# Shaping a nanobody against a glutathione S-transferase

The surface this nanobody covers, on a glutathione S-transferase from a Rhodospirillaceae bacterium, combines helices and loops and mixes hydrophobic side chains with acidic ones. Every structure and binding outcome here comes from computation, not measurement.

Target: MTYRLYLSTNTYALTVQALMEDMGLDHELVWVDIFQDTPDEDLLKVSPHSRVPALNADGTVLFETGAIALWLAEQHGDGDYLIPPGDPRRGIFLQWFHYLATTLQPDVMMQFHPESYAADDATQARLREAAFGRLDKVFRTLDDALADGPWFFGDTITVLDFLLGMQATWPEIYPETIHAYPNLTRHQQALLERPSVQRVFGIHRETMRGNGEELVLAMEPAGW

Starting nanobody: QVQLVESGGGLVQAGGSLRLSCAASGSISSISVMGWYRQAPGKERELVAAIYTYNGRTYYADSVKGRFTISRDNAKNTVYLQMNSLKPEDTAVYYCAAYDRRRRRSYWGQGTQVTVSS

Backbone model:
Amino acid sequence: MTYRLYLSTNTYALTVQALMEDMGLDHELVWVDIFQDTPDEDLLKVSPHSRVPALNADGTVLFETGAIALWLAEQHGDGDYLIPPGDPRRGIFLQWFHYLATTLQPDVMMQFHPESYAADDATQARLREAAFGRLDKVFRTLDDALADGPWFFGDTITVLDFLLGMQATWPEIYPETIHAYPNLTRHQQALLERPSVQRVFGIHRETMRGNGEELVLAMEPAGW
Amino acid sequence: QVQLVESGGGLVQAGGSLRLSCAASGSISSISVMGWYRQAPGKERELVAAIYTYNGRTYYADSVKGRFTISRDNAKNTVYLQMNSLKPEDTAVYYCAAYDRRRRRSYWGQGTQVTVSS
């Protein structure tokens, strides 16, 4: 299987990149700039909203971070990185999978991109404030879920941990800091100790420094 | 385009105080972090302090913690760096910087000289 991952620096695409590195999967990186005003024409062929990640797997194109991550876990590792159908824990796995994709991610997007919802600055500021309130509750819920950590399923890492971990590195999503959530902090520290994650973060930190984004890199939380 | 206008630099005796200001104007709606860098002669530019514009979270370099305070006036789109207990090693050109998260681009002021005499 030949994989081509479409990605931009310091985006959700890190989830798929880190997962593929951790699984030891060969892949090519297709760097696109989703932050430009004009959509990348090659990205539009594989991603209808000009978003990353998108994955080309021998001509089959997938988008949606969660779908790509779960599909890769189903294709490789014989049930590693997931809780398979038939396992009594499958329902809880699906619960957190969808929570990360449909509860956490939209509130993160509201915090980063309120301009997608409102044109005026005052309304955007109110949306960010609301997103902080929602994210505090979301992070407390996730913190409780990680109480027996470091991973959602104790000592067994799954795609859930990559889906959470890449979002959780962005300091702008916390009303205060990640340190208000001790189990989430432990989760991030454990994830950042993995050689695969260190390699991916190293690539992105180097690219961000080359782009002059060091002001962002100095901000907490831990990781990168 | 984003413009950053710094003010407040000057000469001060060790132990003294200065307050730097940086006013931001132009297309500033997606500026998510503002901060101050400094560069002493023969040294690399270093980040001194930063503030998130959305929630007021701050960062300080270890060398300035407890002495410098960054703050923001949202109505004026201005960040301030209050520098107390100044030391000769704080002597540098101080640059205001702003990061536009939507455009993934940083903007820089022209710099203001701070000189701390012994």

Numbering runs sequentially along each chain, not by an antibody scheme. At the start, the binder's V33, Y37 and L47 gather around target L215. Its CDR2 lies against target P171, E172 and M219, while its CDR3 reaches target F112, E115 and E213. Each candidate modifies the reference, meaning the best design so far, and is compared with it. All substitutions are in the binder.

## Candidate 1

If M34T/R57K/R104L were made, would you expect a stronger or weaker binder?

Prediction: Much weaker.

No reliable pose emerges, and the starting design remains the reference. In CDR1, M34 only grazes target L215, and in CDR2, R57 rests on target T177. R104, in CDR3, does more: it forms a salt bridge with target E213, hydrogen-bonds to the T9 backbone and lies against F35. Leucine cannot make those polar interactions, so it is a plausible culprit, though not an isolated one.

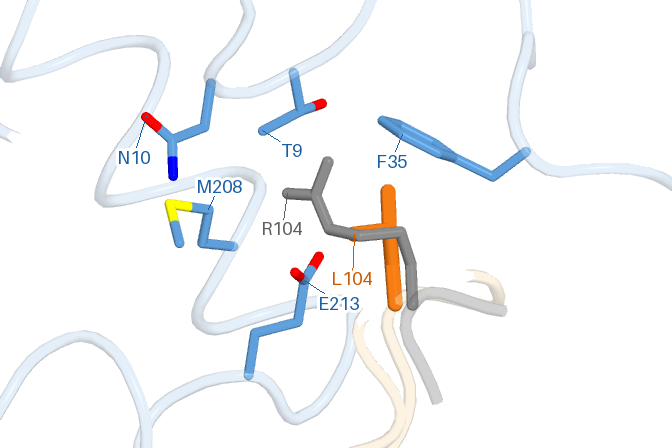
R104L laid onto the earlier pose near target T9, F35 and E213, with the old side chain gray, the new one orange and target residues blue. The close-ups each come from a single predicted structure, whose polar contacts are dashed; the text counts only contacts that most of the models share.

## Candidate 2

Would Y59L/Y99F/R101V help or hurt the modelled interaction with the target?

Prediction: Hurt, badly.

The complex cannot be placed with confidence, so none is kept. In the reference, Y59 of CDR2 covers target A218 and M219, and R101 of CDR3 leans on target F112. Both replacements are shorter. Phenylalanine at CDR3 position 99 keeps the ring but lacks the hydroxyl for hydrogen bonding to target E213, which may add to the loss.

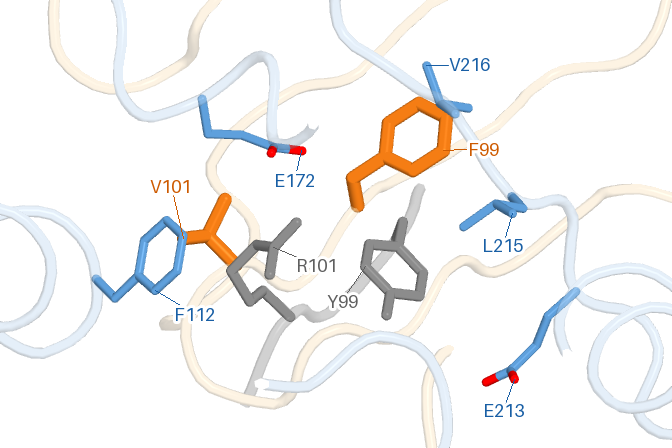
R101V and Y99F, with target F112, E213 and V216.

## Candidate 3

What is the expected binding outcome of S29Y/R57K/Y99I?

Prediction: Probably greatly diminished binding.

Again there is no dependable pose, and the reference stands. S29, in CDR1, only skims target D121 and R128, and tyrosine adds considerable bulk there. Lysine keeps the charge of R57, whereas isoleucine removes both the ring and the hydroxyl that Y99 presents to target E213. Their shares of the damage cannot be separated.

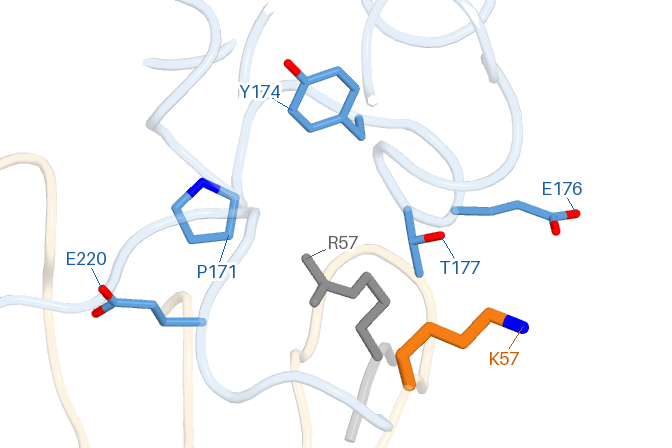
R57K, with target Y174, E176 and T177.

## Candidate 4

What's the computed verdict on G56P/R101N?

Prediction: Favourable; binding improves.

Both enter the reference. G56, in CDR2, has no lasting contact, but proline settles against target E176 and may also stiffen the loop. Asparagine at 101 gives up most of arginine's contact with target F112. Elsewhere, binder S29 gains a hydrogen bond to target D121, and binder R102 a salt bridge with target E115. These gains may outweigh the lost packing.

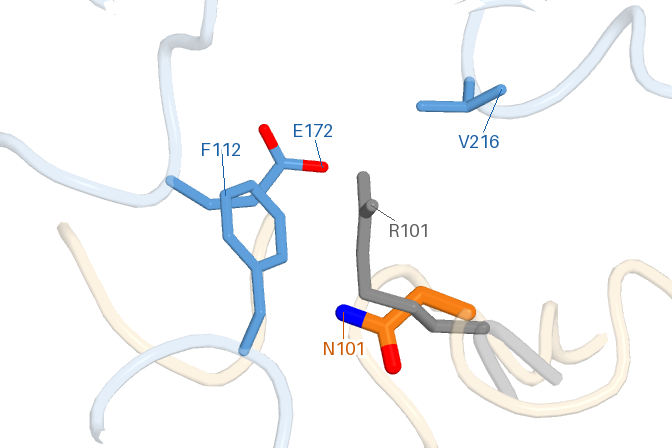
R101N, with target F112, E172 and V216.

## Candidate 5

With Y52L/Y54L/R103K, should the model show a stronger or weaker binder?

Prediction: Stronger.

All three are carried forward. The CDR2 leucines keep the tyrosines' partners: target P171, E172 and M219 for position 52, and target R128 and F132 for position 54. In CDR3, position 103 loses a faint touch on target F35, and binder S29 lets go of target D121. Smaller nonpolar side chains may fit more comfortably, but the contacts alone do not explain the gain.

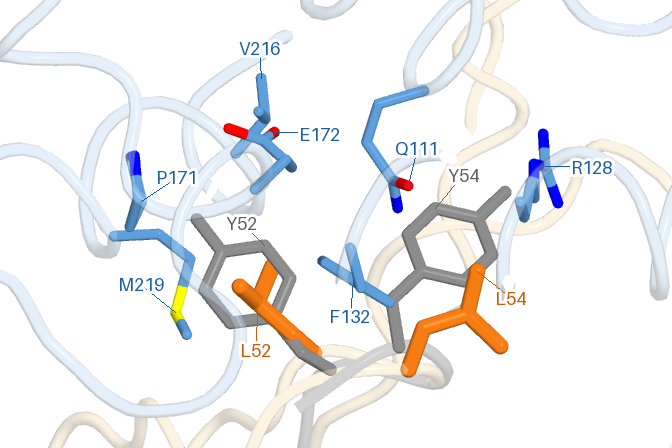
Y52L and Y54L, with target R128, F132, P171, E172 and M219.

## Candidate 6

Is V33T/L54F/Y99R expected to help or hurt the interaction?

Prediction: Hurt, severely.

No trustworthy pose results, and the set is dropped. V33, in CDR1, sits against target L215, V216 and M219, a greasy patch with little to offer threonine's hydroxyl. Phenylalanine enlarges position 54. Arginine at 99 could in principle pair with target E213, but it may replace the tyrosine ring poorly against L215 and V216.

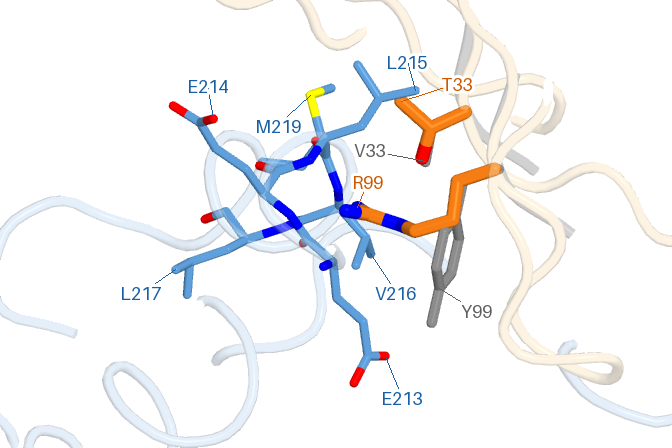
Y99R and V33T laid onto the earlier pose, with target E213, L215, V216 and M219.

## Candidate 7

What binding outcome is predicted for V33I/N101R/S106T?

Prediction: Probably improved binding.

This becomes the reference. Isoleucine meets the same target L215, V216 and M219 as valine, and its extra carbon may fill the patch better. Arginine returns to 101 and restores packing against target F112. In CDR3, threonine preserves serine's hydrogen bond to the target G212 backbone. The credit belongs to the set.

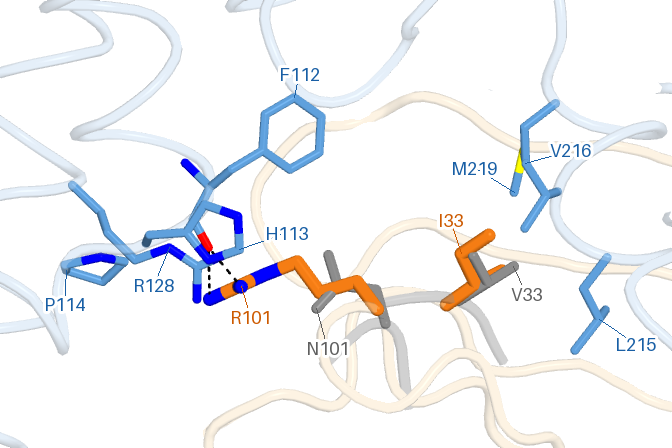
V33I and N101R, with target F112, L215, V216 and M219.

## Candidate 8

What's the model's verdict on S29G/L54F/R104K?

Prediction: Very unfavourable, with much weaker binding.

The reference is unchanged. Glycine at 29 drops a marginal contact with target D121. Phenylalanine at 54 keeps target R128 but loses F132. Lysine at 104 still hydrogen-bonds to target T9 and packs against F35 and E213, yet the salt bridge with E213 disappears. This suggests that arginine's broad guanidinium group matters here as well as its charge.

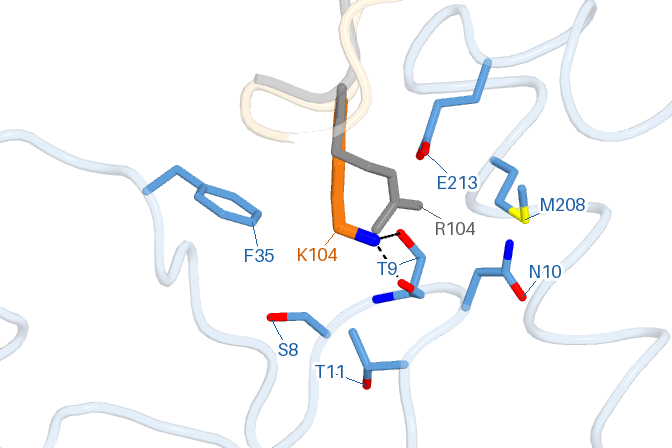
R104K, with target T9, F35 and E213.

## Candidate 9

If L54Y/N55G/Y99R were made, would the predicted binder be stronger or weaker?

Prediction: Far weaker.

With no credible pose, nothing is retained. Tyrosine at 54 is already accommodated in the starting design. Glycine at CDR2 position 55 removes a side chain that packs against target F132 and hydrogen-bonds to the Y174 backbone. Y99R recurs from candidate 6, which draws suspicion to the loss of that tyrosine without proving the case.

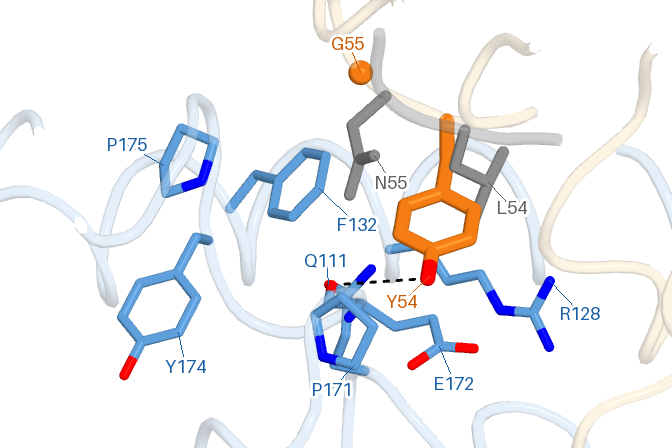
L54Y and N55G, with target R128, F132 and Y174.

## Candidate 10

Would L52E/P56L/R102H help or hurt the computed interaction?

Prediction: Hurt, by a wide margin.

These are discarded. Glutamate at 52 loses packing against target P171 and puts a negative charge beside target E172, a likely repulsion. Leucine at 56 loses proline's contact with target E176, and histidine at 102 only brushes target E115. Binder N55 and R57 also lose hydrogen bonds to the backbone of target Y174 and E220, respectively. A new salt bridge from binder K103 to target D37 evidently cannot compensate.

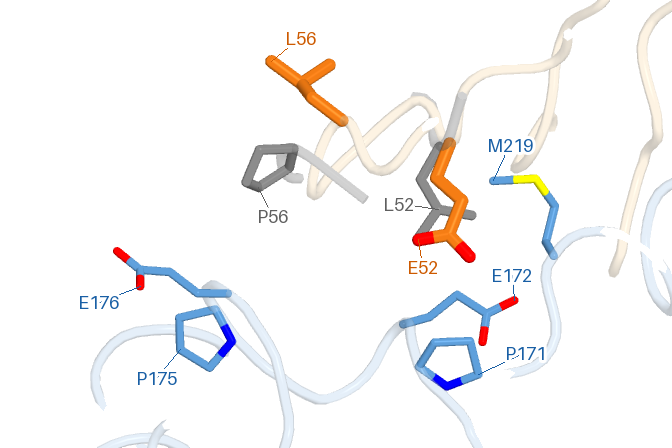
L52E and P56L, with target P171, E172, E176 and M219.

## Candidate 11

What is the expected effect on binding of G35A/L54I/A97I?

Prediction: Probably sharply diminished binding.

The reference holds. Alanine at CDR1 position 35 turns a slight touch on target L215 into packing, while the larger residue at CDR3 position 97 still only grazes it. Binder Y99 loses its own contact with L215, perhaps through crowding. Isoleucine at 54 keeps target R128 but trades F132 for Q111 and E172, so even an isomer of leucine may sit differently.

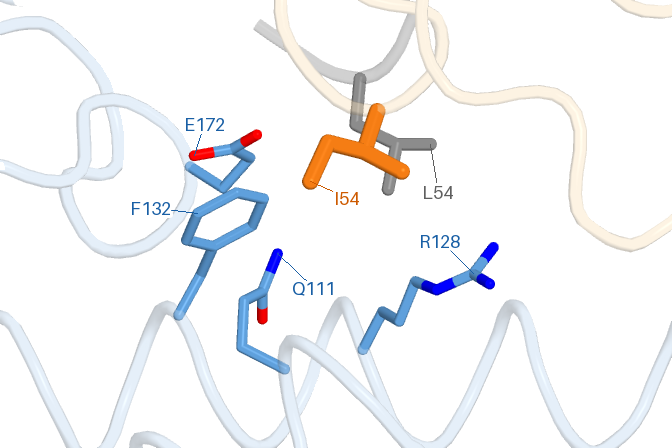
L54I, with target Q111, R128, F132 and E172.

## Candidate 12

What's the predicted verdict on L54W/R57V/A98L?

Prediction: Unfavourable, with weaker binding.

None is adopted. Tryptophan keeps target R128 and F132, and leucine at CDR3 position 98, like alanine, hardly reaches target L215. Valine at 57 still packs against target M219 but loses arginine's hydrogen bonds to the M219 and E220 backbone, a plausible cost. Binder R104 also loses packing against target E213, while binder S30 and I31 gain contacts with target R128 and F112, respectively.

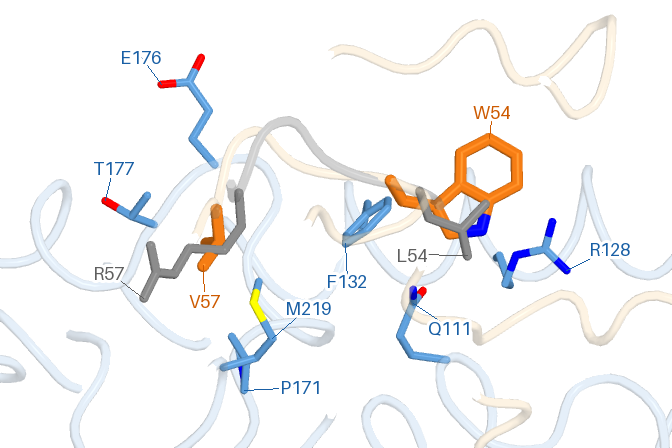
R57V and L54W, with target R128, F132 and M219.

## Candidate 13

Would you expect M34T/N55G to give a stronger or weaker binder?

Prediction: Neither; comparable to before.

The reference stays. Position 34 has no steady target contact with either side chain. Glycine at 55 gives up the hydrogen bond to target Y174 and most contact with F132. Binder P56 gains packing against target P175, while binder R104 loses it against E213. The asparagine seems dispensable here, which makes it a less likely cause of candidate 9's decline.

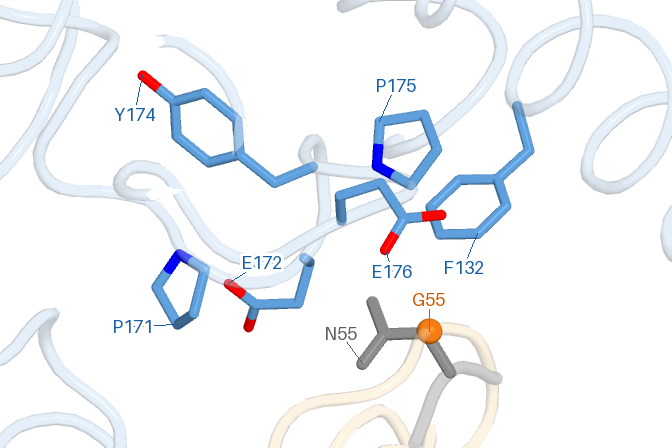
N55G, with target F132, Y174 and P175.

## Candidate 14

Does the model have M34T/R105K helping or hurting the interaction?

Prediction: Neither, really.

Neither position 34 nor CDR3 position 105 holds a steady contact before or after, which fits the flat result, although binder L54 slips off target R128. The pair is not kept. With M34T tolerated twice, candidate 1's decline more likely stems from R57K, R104L or both.

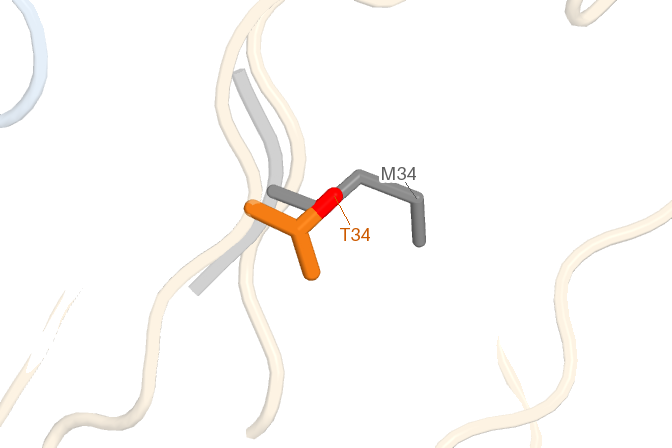
M34T, with no target residue close enough to be drawn.

## Candidate 15

What binding outcome would you expect from L52V/R101T/R102Y?

Prediction: Probably diminished binding.

The set is left out. The shorter valine keeps target M219 but exchanges P171 and E172 for I173. Threonine at 101 still meets target F112. Tyrosine at 102 lies against target H113 and E115, but offers the glutamate no positive charge. Binder K103 gains a salt bridge with target D37, while binder R104 loses a hydrogen bond to target T9. Reduced reach and lost charge may both contribute.

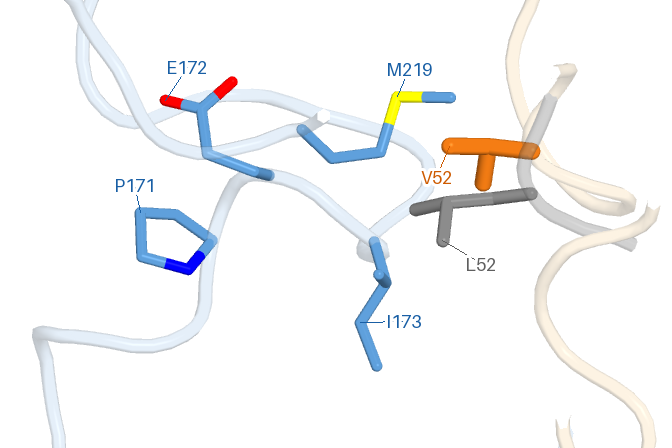
L52V, with target P171, E172, I173 and M219.

## The resulting design

The best design overall is candidate 7, which carries V33I/Y52L/Y54L/G56P/R103K/S106T relative to the start. It is predicted to bind far better, with a confidently modelled interface.

Final nanobody: QVQLVESGGGLVQAGGSLRLSCAASGSISSISIMGWYRQAPGKERELVAAILTLNPRTYYADSVKGRFTISRDNAKNTVYLQMNSLKPEDTAVYYCAAYDRRKRRTYWGQGTQVTVSS

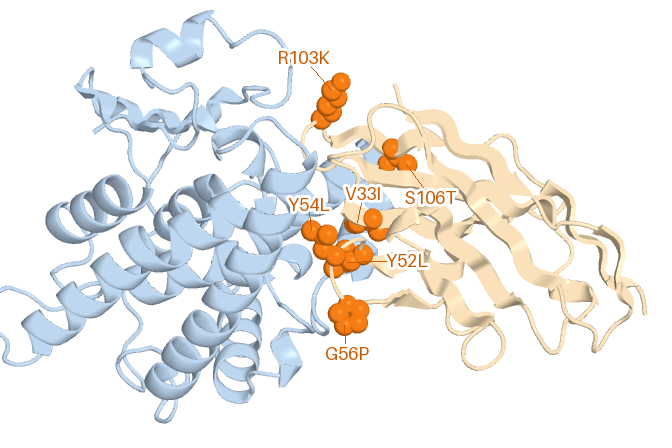
The whole final complex, with the target pale blue, the binder pale orange and side chains that differ from the start as orange spheres.

## What this target wants

Because substitutions come in groups, these preferences are inferences. The predictions favour hydrophobic cover for target L215, V216 and M219, supplied by binder I33 with help from Y37, L47 and Y99. In CDR2, they favour leucine at 52 against target P171, leucine at 54 against target R128 and F132, proline at 56, and arginine at 57 for hydrogen bonds to the target backbone.

In CDR3, they favour Y99 and R104 engaging target E213, since every candidate replacing either is predicted to bind far more weakly. Arginines at 101 and 102 suit target F112 and E115, and a small hydroxyl-bearing residue at 106 suits the G212 backbone. Binder positions 34, 55 and 105 appear tolerant of the substitutions tried.

The predictions argue against an acid beside target E172, a polar residue at binder position 33, added bulk at 35 and 97, and treating lysine as interchangeable with arginine at 104.